The target is a DUF1652 domain-containing protein from Pseudomonas: MTLTTGDISRLFEIYMPAYACEASRMADGTVTLQFINKANRDVVTLPSLPTVQLSSAPAIKKLSKSLNEEFAVAIARRGVGA

The starting antibody Fv, numbered sequentially along each chain: VH: QVQLVQSGAEVKKPGSSVKVSCKASGGSIIVMHIHWVRQAPGQGLEWMGEIRPLYRTTDYNQRFKGRVTITADESTSTAYMELSSLRSEDTAVYYCARRFVHIIGGWLLIWGQGTLVTVSS VL: DIVMTQTPLSLSVTPGQPASISCRSSQSLLDDDGNTLLHWYLQKPGQSPQLLIYEVSNRDSGVPDRFSGSGSGTDFTLKISRVEAEDVGVYYCMQSIQAPYTFGQGTKLEIK

Predicted complex (target, then binder):
């Protein structure tokens, strides 16, 4: 019951349509997620996540909801770059 | 509107333990890194440790070695800090604070209201 | 542990006048990615600390532009161009480059 990195990426893109997602499996078995904001091309990286958070579609859906909220707060608080 | 709401003030005897709660609202604690900072009366700020629920890891200031335990309950969106073997020097206001999960070595963005813990014989 | 040293420890300022607070670290706060992990907080009387400036010079949302930060390496400065009554409190610098994260001793700002 192991999702591929392709499965993980597609599930995140379904639940987070503002972002493209690239999932990469690390040598230690953890997964690095890279989110690319489609509108402004900002990149957010979550390195070396434990796979328990990514083990099923329901787990990814739950995490996606929390990440949408987190990224929205970060965008609202981030100053405009120089 | 993310807020961190802490449990109420406590009065404790030396040698006992205290457990302070920090409930996150307006967001999920799983995507927050929660730090604990204390402030003794009339003193500055002292970092105690952090929990990273998404990564299932903790880090502690060695000055509290073995006396501090930081935990999180994702179902209630609440972090806890337990300090054991209390001494009068542990009398302080205890704050929880959060940073973004995706910014390593980041700043403490949002702080709880603080919890006064008084240790007296 | 990285020692953070603030000067002055106390500052009394006439409203409308500038204020300047220095923070010095015992080690460089520059990380491998070129970020300098020095932050400034204000603790108003009876309140929790609140973020003013992150990574040396970036104001948090809602912080007035009369607050500015500068510096590099180990030597940092917070400036208030025109002090207002609401600026009273204790200012802290903090490093987050390595655990344990450490704060300066604080600078108490009062109005004359």
């Amino acid at each position: 019951m192991t999702l591929t990195t392709g499965d993980i990426s597609r599930l995140f893109e379904i639940y987070m349509p503002a972002y493209a997602c690239e999932a990469s499996r690390m040598a230690d078995g953890t997964v690095t997620l890279q989110f690319i904001n489609k509108a402004n091309r900002d990149v957010v990286t979550l390195p070396s996540l434990p796979t328990v958070q990514l083990s099923s579609a329901p787990a990814i859906k739950k995490l996606s909801k929390s990440l949408n909220e987190e990224f929205a707060v970060a965008i609202a608080r981030r100053g405009v770059g120089a | 509107q993310v807020q961190l709401v802490q449990s109420g003030a406590e009065v404790k005897k030396p040698g006992s333990s205290v457990k302070v709660s920090c409930k996150a609202s307006g967001g999920s604690i799983i995507v927050m890194h929660i730090h604990w900072v204390r402030q003794a009366p009339g003193q500055g700020l002292e970092w105690m440790g952090e929990i990273r629920p998404l990564y299932r890891t903790t880090d502690y200031n060695q000055r509290f070695k073995g006396r501090v335990t930081i935990t999180a309950d994702e179902s209630t969106s609440t972090a806890y800090m337990e300090l054991s073997s209390l001494r009068s020097e542990d009398t302080a206001v205890y704050y929880c604070a959060r940073r973004f999960v995706h910014i390593i070595g980041g700043w403490l963005l949002i702080w709880g209201q603080g919890t006064l813990v008084t240790v007296s014989s | 542990d990285i020692v953070m040293t603030q000067t002055p420890l106390s500052l009394s300022v006439t409203p409308g006048q500038p204020a300047s607070i220095s923070c010095r670290s015992s080690q460089s706060l520059l990380d491998d990615d070129g970020n300098t992990l020095l932050h400034w907080y204000l603790q108003k009387p009876g309140q929790s600390p609140q973020l003013l400036i992150y990574e040396v010079s970036n104001r948090d949302s809602g912080v007035p532009d009369r607050f500015s930060g500068s510096g590099s390496g180990t030597d940092f400065t917070l400036k208030i161009s025109r002090v207002e009554a609401e600026d009273v409190g204790v200012y802290y610098c903090m490093q987050s480059i390595q655990a344990p994260y450490t704060f300066g001793q604080g600078t108490k700002l009062e109005i004359k």

All structures and binding outcomes here are computed predictions, not measurements.

## VH I29S and VL D33N

Predicted binding after VH I29S and VL D33N is better than that of the starting design. Neither the CDR-H1 nor the CDR-L1 position holds a steady target contact before or after, so the contacts don't explain the gain. This mutant becomes the parent, the design that further swaps build on and are compared with.

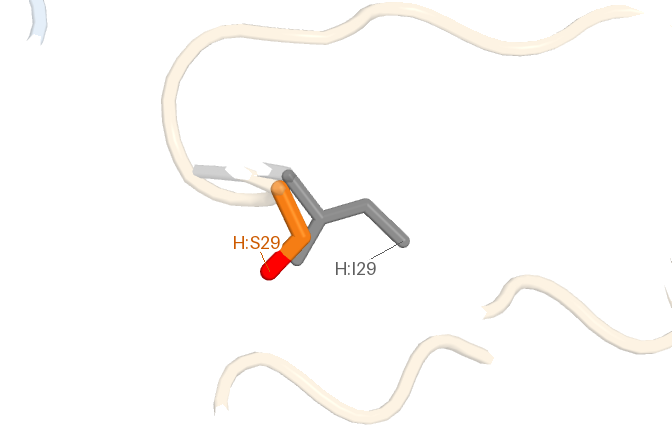
VH I29S, with the old side chain gray and the new one orange; target residues, blue in close-ups, are too distant to appear here. Here and below, any dashes link polar atoms that lie close in one sampled model; some don't hold up in repeat predictions, and the text doesn't count them.

## VH L109F

VH L109F versus the parent: a large predicted advantage to the mutant. In CDR-H3, leucine rests against target R77. Phenylalanine keeps that contact, reaches target V73 and adds a backbone hydrogen bond to R77. The broad ring probably covers the valine and the arginine's long side chain better.

Elsewhere, VH I30 and L54 gain contacts with target Q53, while VL S61 loses a hydrogen bond to target R77. The swap is kept.

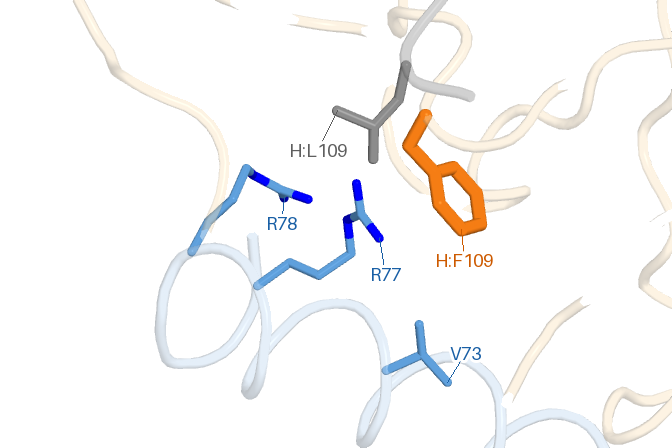
VH L109F beside target V73, R77 and R78.

## VH R56K and F100I

Honestly, the VH R56K/F100I mutant looks like a big step backward in the prediction. In CDR-H2, arginine lies against target V52, whereas lysine only grazes V52 and Q53. In CDR-H3, isoleucine meets the same target residues as phenylalanine (E70, V73 and A74), though perhaps with less surface. VH L54 and VL S61 also lose packing against the target. Either swap could be responsible, and neither is kept.

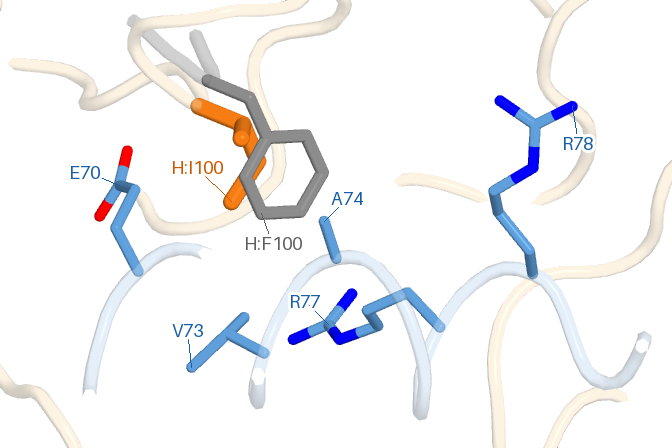
VH F100I with target E70, V73, A74, R77 and R78.

## VH Y55L

The modeling suggests that VH Y55L greatly loosens binding relative to the parent. This CDR-H2 tyrosine lies against P47 and L49 in a target loop and hydrogen-bonds to the P47 backbone. Leucine has neither the ring nor the hydroxyl, which may be why it fares badly, but the mutant cannot be placed reliably enough to inspect its contacts. Tyrosine stays.

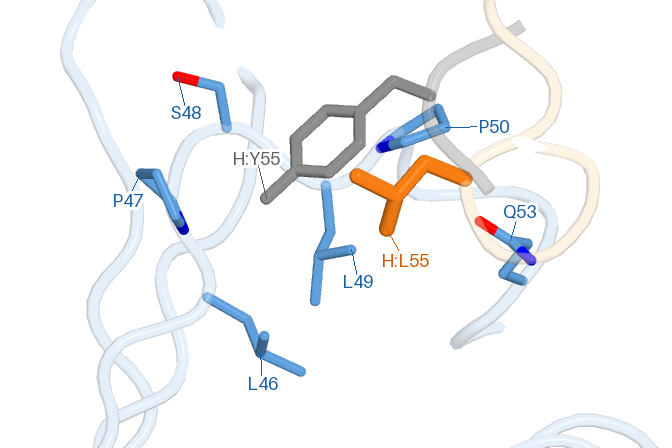
VH Y55L near target L46 through P50 and Q53.

## VH S29I

Carrying VH S29I, the Fv is predicted to bind about as well as the parent. Neither residue engages the target steadily. Elsewhere, VH E74 gains a salt bridge to target K62 and VH I103 meets target R78, while VH L54 loses its hydrogen bond to target Q53.

This reversal hints that VL D33N mattered in the first mutant, although the background has since changed. Serine stays.

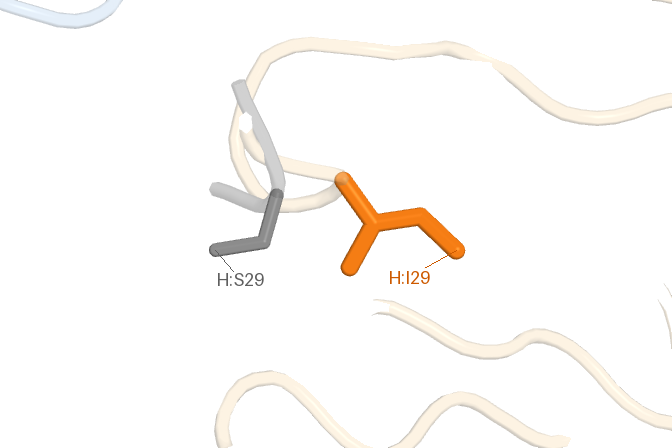
VH S29I, with no target residue near enough to draw.

## VH F109H

VH F109H is expected to strongly disfavor complex formation compared with the parent. Histidine only brushes target R77, giving up both the backbone hydrogen bond there and the packing on target V73. A smaller, more polar ring seems a poor match for this patch. The salt bridge from VH E74 to target K62 appears, and VH L54 loses its hydrogen bond to target Q53. The parent keeps phenylalanine.

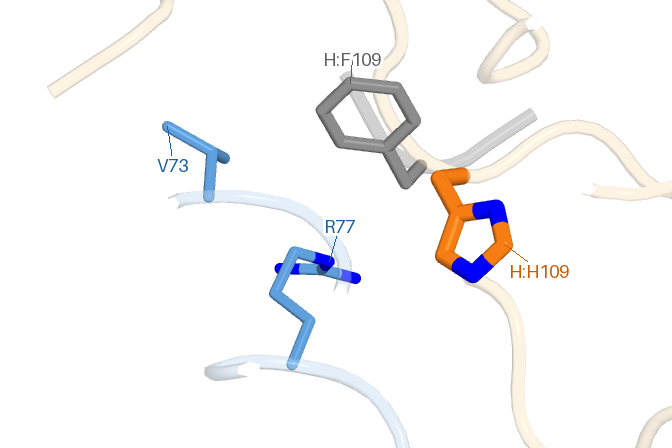
VH F109H beside target V73 and R77.

## VH R99S and W107P

Predicted binding after VH R99S and W107P is on par with the parent's. In CDR-H3, position 99 only skims target E70 as either residue, and proline gives up the tryptophan's contact with target R78. VH V101 picks up target L46, while VH L54 loses its hydrogen bond to target Q53. Neither original side chain looks essential, but the parent is unchanged.

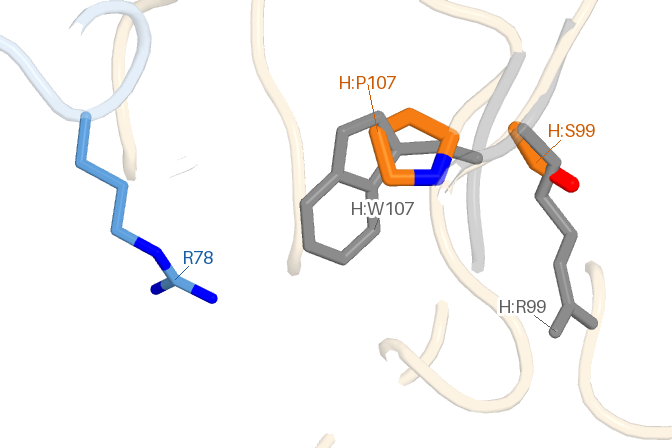
VH R99S and W107P with target R78.

## VH L54Q and R56L

VH L54Q with R56L versus the parent: a large predicted advantage to the parent, which stays. VH L54 normally nestles among target L49, Q53 and L63, with VH R56 against target V52. Glutamine would bring a polar amide to a mostly greasy spot, and leucine would shorten the reach at 56. Both explanations are tentative, since these CDR-H2 swaps come together and yield no trustworthy model of the complex.

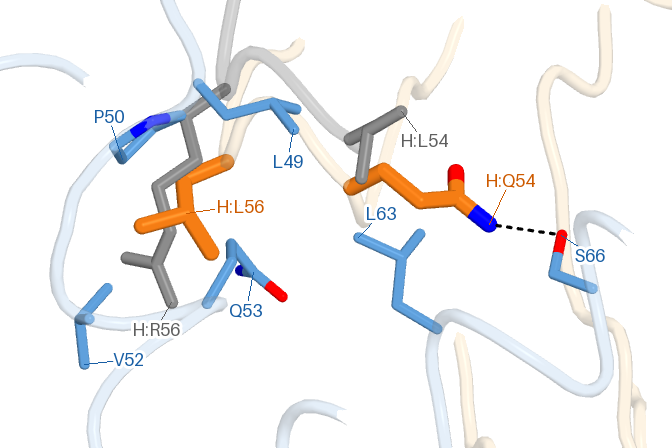
VH L54Q and R56L near target L49, V52, Q53 and L63.

## VH P53Q and I103F

Honestly, the VH P53Q/I103F mutant looks like a step backward in predicted binding. VH position 53 hardly reaches target Q53 either way, but neighboring VH L54 loses its packing there, perhaps because proline helps shape CDR-H2. In CDR-H3, phenylalanine settles on target A74, where isoleucine only grazed target R78. The two effects can't be separated, and both swaps are dropped.

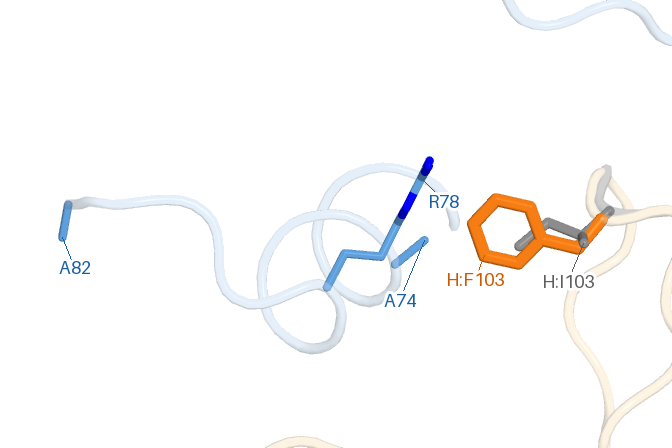
VH I103F with target A74, R78 and A82.

## VH S28L and W107P

The modeled complex suggests that VH S28L with W107P tightens binding relative to the parent. Oddly, both swaps remove contacts: leucine in CDR-H1 loses the serine's hydrogen bond and packing with target S66, and proline again lets go of target R78. VH I30 also leaves target Q53, while framework residue VH E74 gains its salt bridge to target K62.

That bridge also appears in mutants that don't improve, so the contacts offer no clear explanation. Neither swap is tested alone, and both carry forward into the new parent.

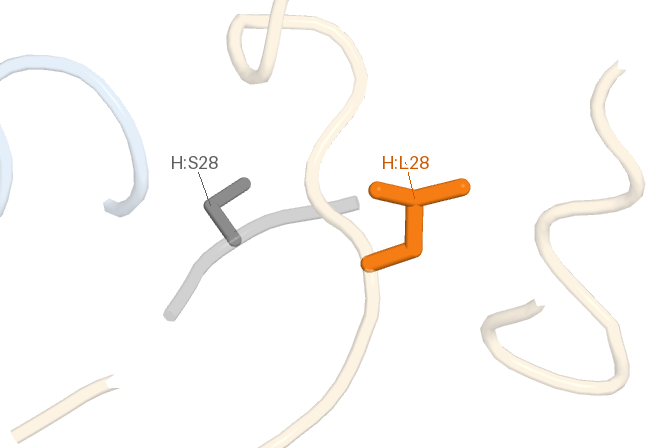
VH S28L, with the old binder overlaid on the new pose and no target residue close enough to show.

## VH R98Y

Carrying VH R98Y, the Fv is predicted to be a much weaker binder than the parent. The CDR-H3 arginine forms a salt bridge with target E70, which tyrosine replaces with an uncharged hydroxyl's hydrogen bond. VH H102 gains hydrogen bonds to the same glutamate, and VH V31 loses contact with it. Extra hydrogen bonds apparently don't make up for the positive charge, so arginine stays.

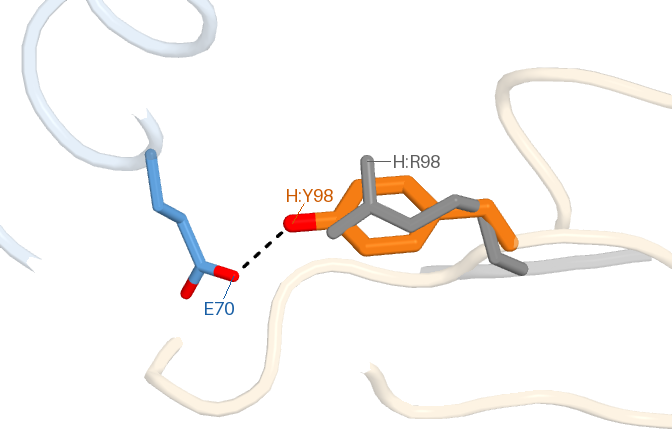
VH R98Y beside target E70.

## VH T57S

VH T57S is expected to leave complex formation about where the parent has it. Neither residue makes a lasting target contact from this CDR-H2 position, so losing a methyl group plausibly matters little. The swap isn't carried forward.

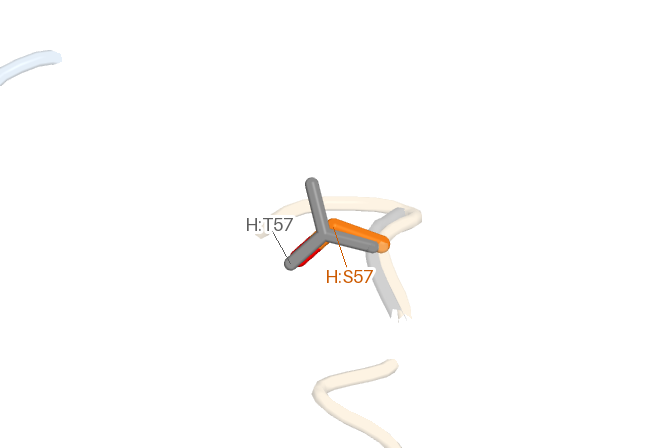
VH T57S, with no target residue within drawing range.

## VH I103M and F109P

Predicted binding after VH I103M and F109P is far worse than the parent's. Methionine loses the isoleucine's packing on target R78. Proline keeps both the contact and the backbone hydrogen bond with target R77, but lacks an aromatic face and may constrain CDR-H3 awkwardly. VH S29 also loses a hydrogen bond to target S66, and VH H102 its packing on target E70. Either swap may contribute, and neither is kept.

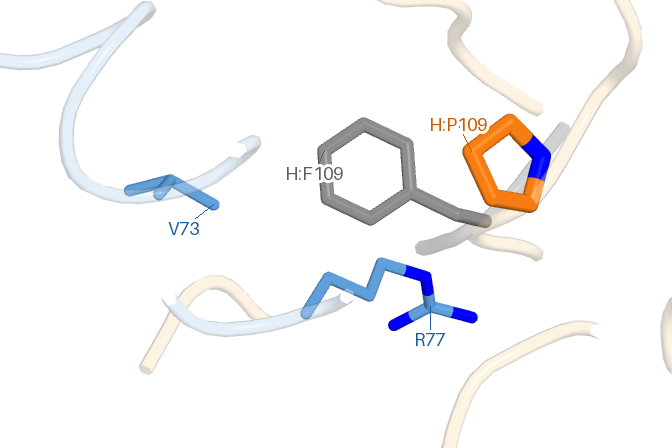
VH F109P beside target V73 and R77.

## VH V31M

VH V31M versus the parent: predicted advantage to the parent. This CDR-H1 valine sits on a target helix at S66, L67 and E70. Methionine keeps the first two but trades E70 for L63. A compact, branched side chain seems to suit the spot better than a long, flexible one. Valine stays.

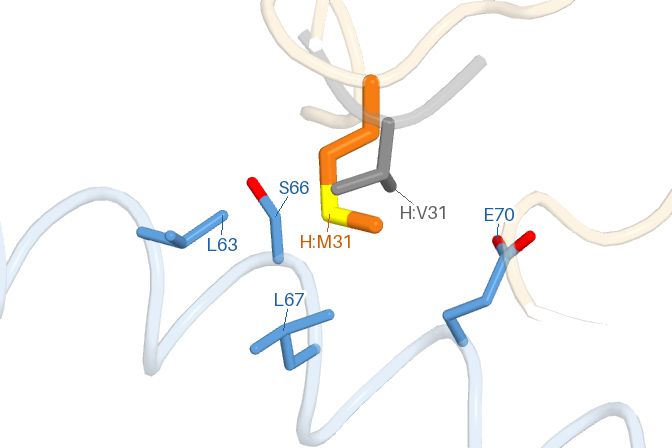
VH V31M with target L63, S66, L67 and E70.

## VH H102Y and I103R

Honestly, the VH H102Y/I103R mutant looks like a major setback in the prediction. Tyrosine keeps the histidine's contacts with target V44, E70 and F71 and adds A74. Arginine replaces the isoleucine's packing on target R78 with a nearby positive charge. Repulsion is the natural suspect, though the pairing leaves the tyrosine's role open. Both swaps are dropped.

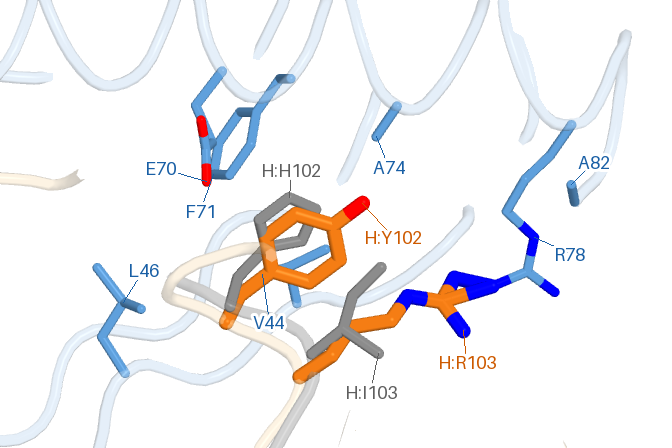
VH H102Y and I103R near target V44, E70, F71, A74 and R78.

## What the predictions favor

The best design overall carries VH S28L, I29S, W107P and L109F plus VL D33N. It is predicted to bind far better than the start, with a confidently modeled interface.

Its sequence is: VH: QVQLVQSGAEVKKPGSSVKVSCKASGGLSIVMHIHWVRQAPGQGLEWMGEIRPLYRTTDYNQRFKGRVTITADESTSTAYMELSSLRSEDTAVYYCARRFVHIIGGPLFIWGQGTLVTVSS VL: DIVMTQTPLSLSVTPGQPASISCRSSQSLLDDNGNTLLHWYLQKPGQSPQLLIYEVSNRDSGVPDRFSGSGSGTDFTLKISRVEAEDVGVYYCMQSIQAPYTFGQGTKLEIK

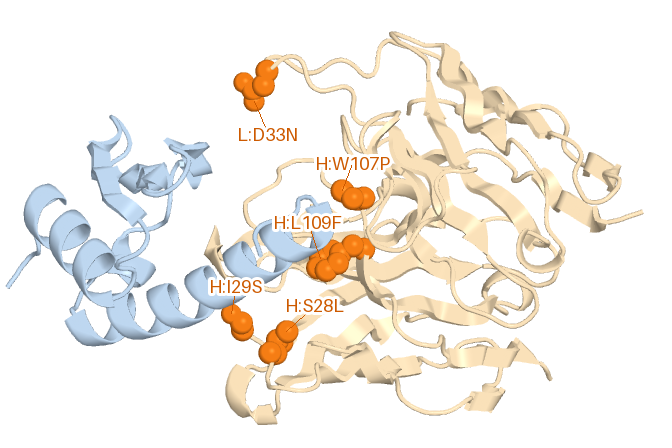
The final complex, with the target pale blue, the binder pale orange and side chains that differ from the start as orange spheres.

The predictions favor an interface carried mainly by VH. The clearest preferences come from single swaps: phenylalanine at VH 109 against target R77, positively charged arginine at VH 98 opposite target E70, tyrosine at VH 55 along the target's P47 to L49 loop, and compact valine at VH 31 on the target helix.

Paired swaps give more tentative support for keeping VH P53 and R56, nonpolar VH L54 and I103, and aromatic VH F100. In the final model, acidic VL E55, VL D60 and VH E74 pair with target R78, R77 and K62 respectively, though no swap tests them.

The predictions argue against shrinking the aromatics at VH 55 and 109, lengthening VH 31, removing the charge opposite target E70 and, probably, placing a positive charge beside target R78. VH 29, 57, 99 and 107 appear more forgiving.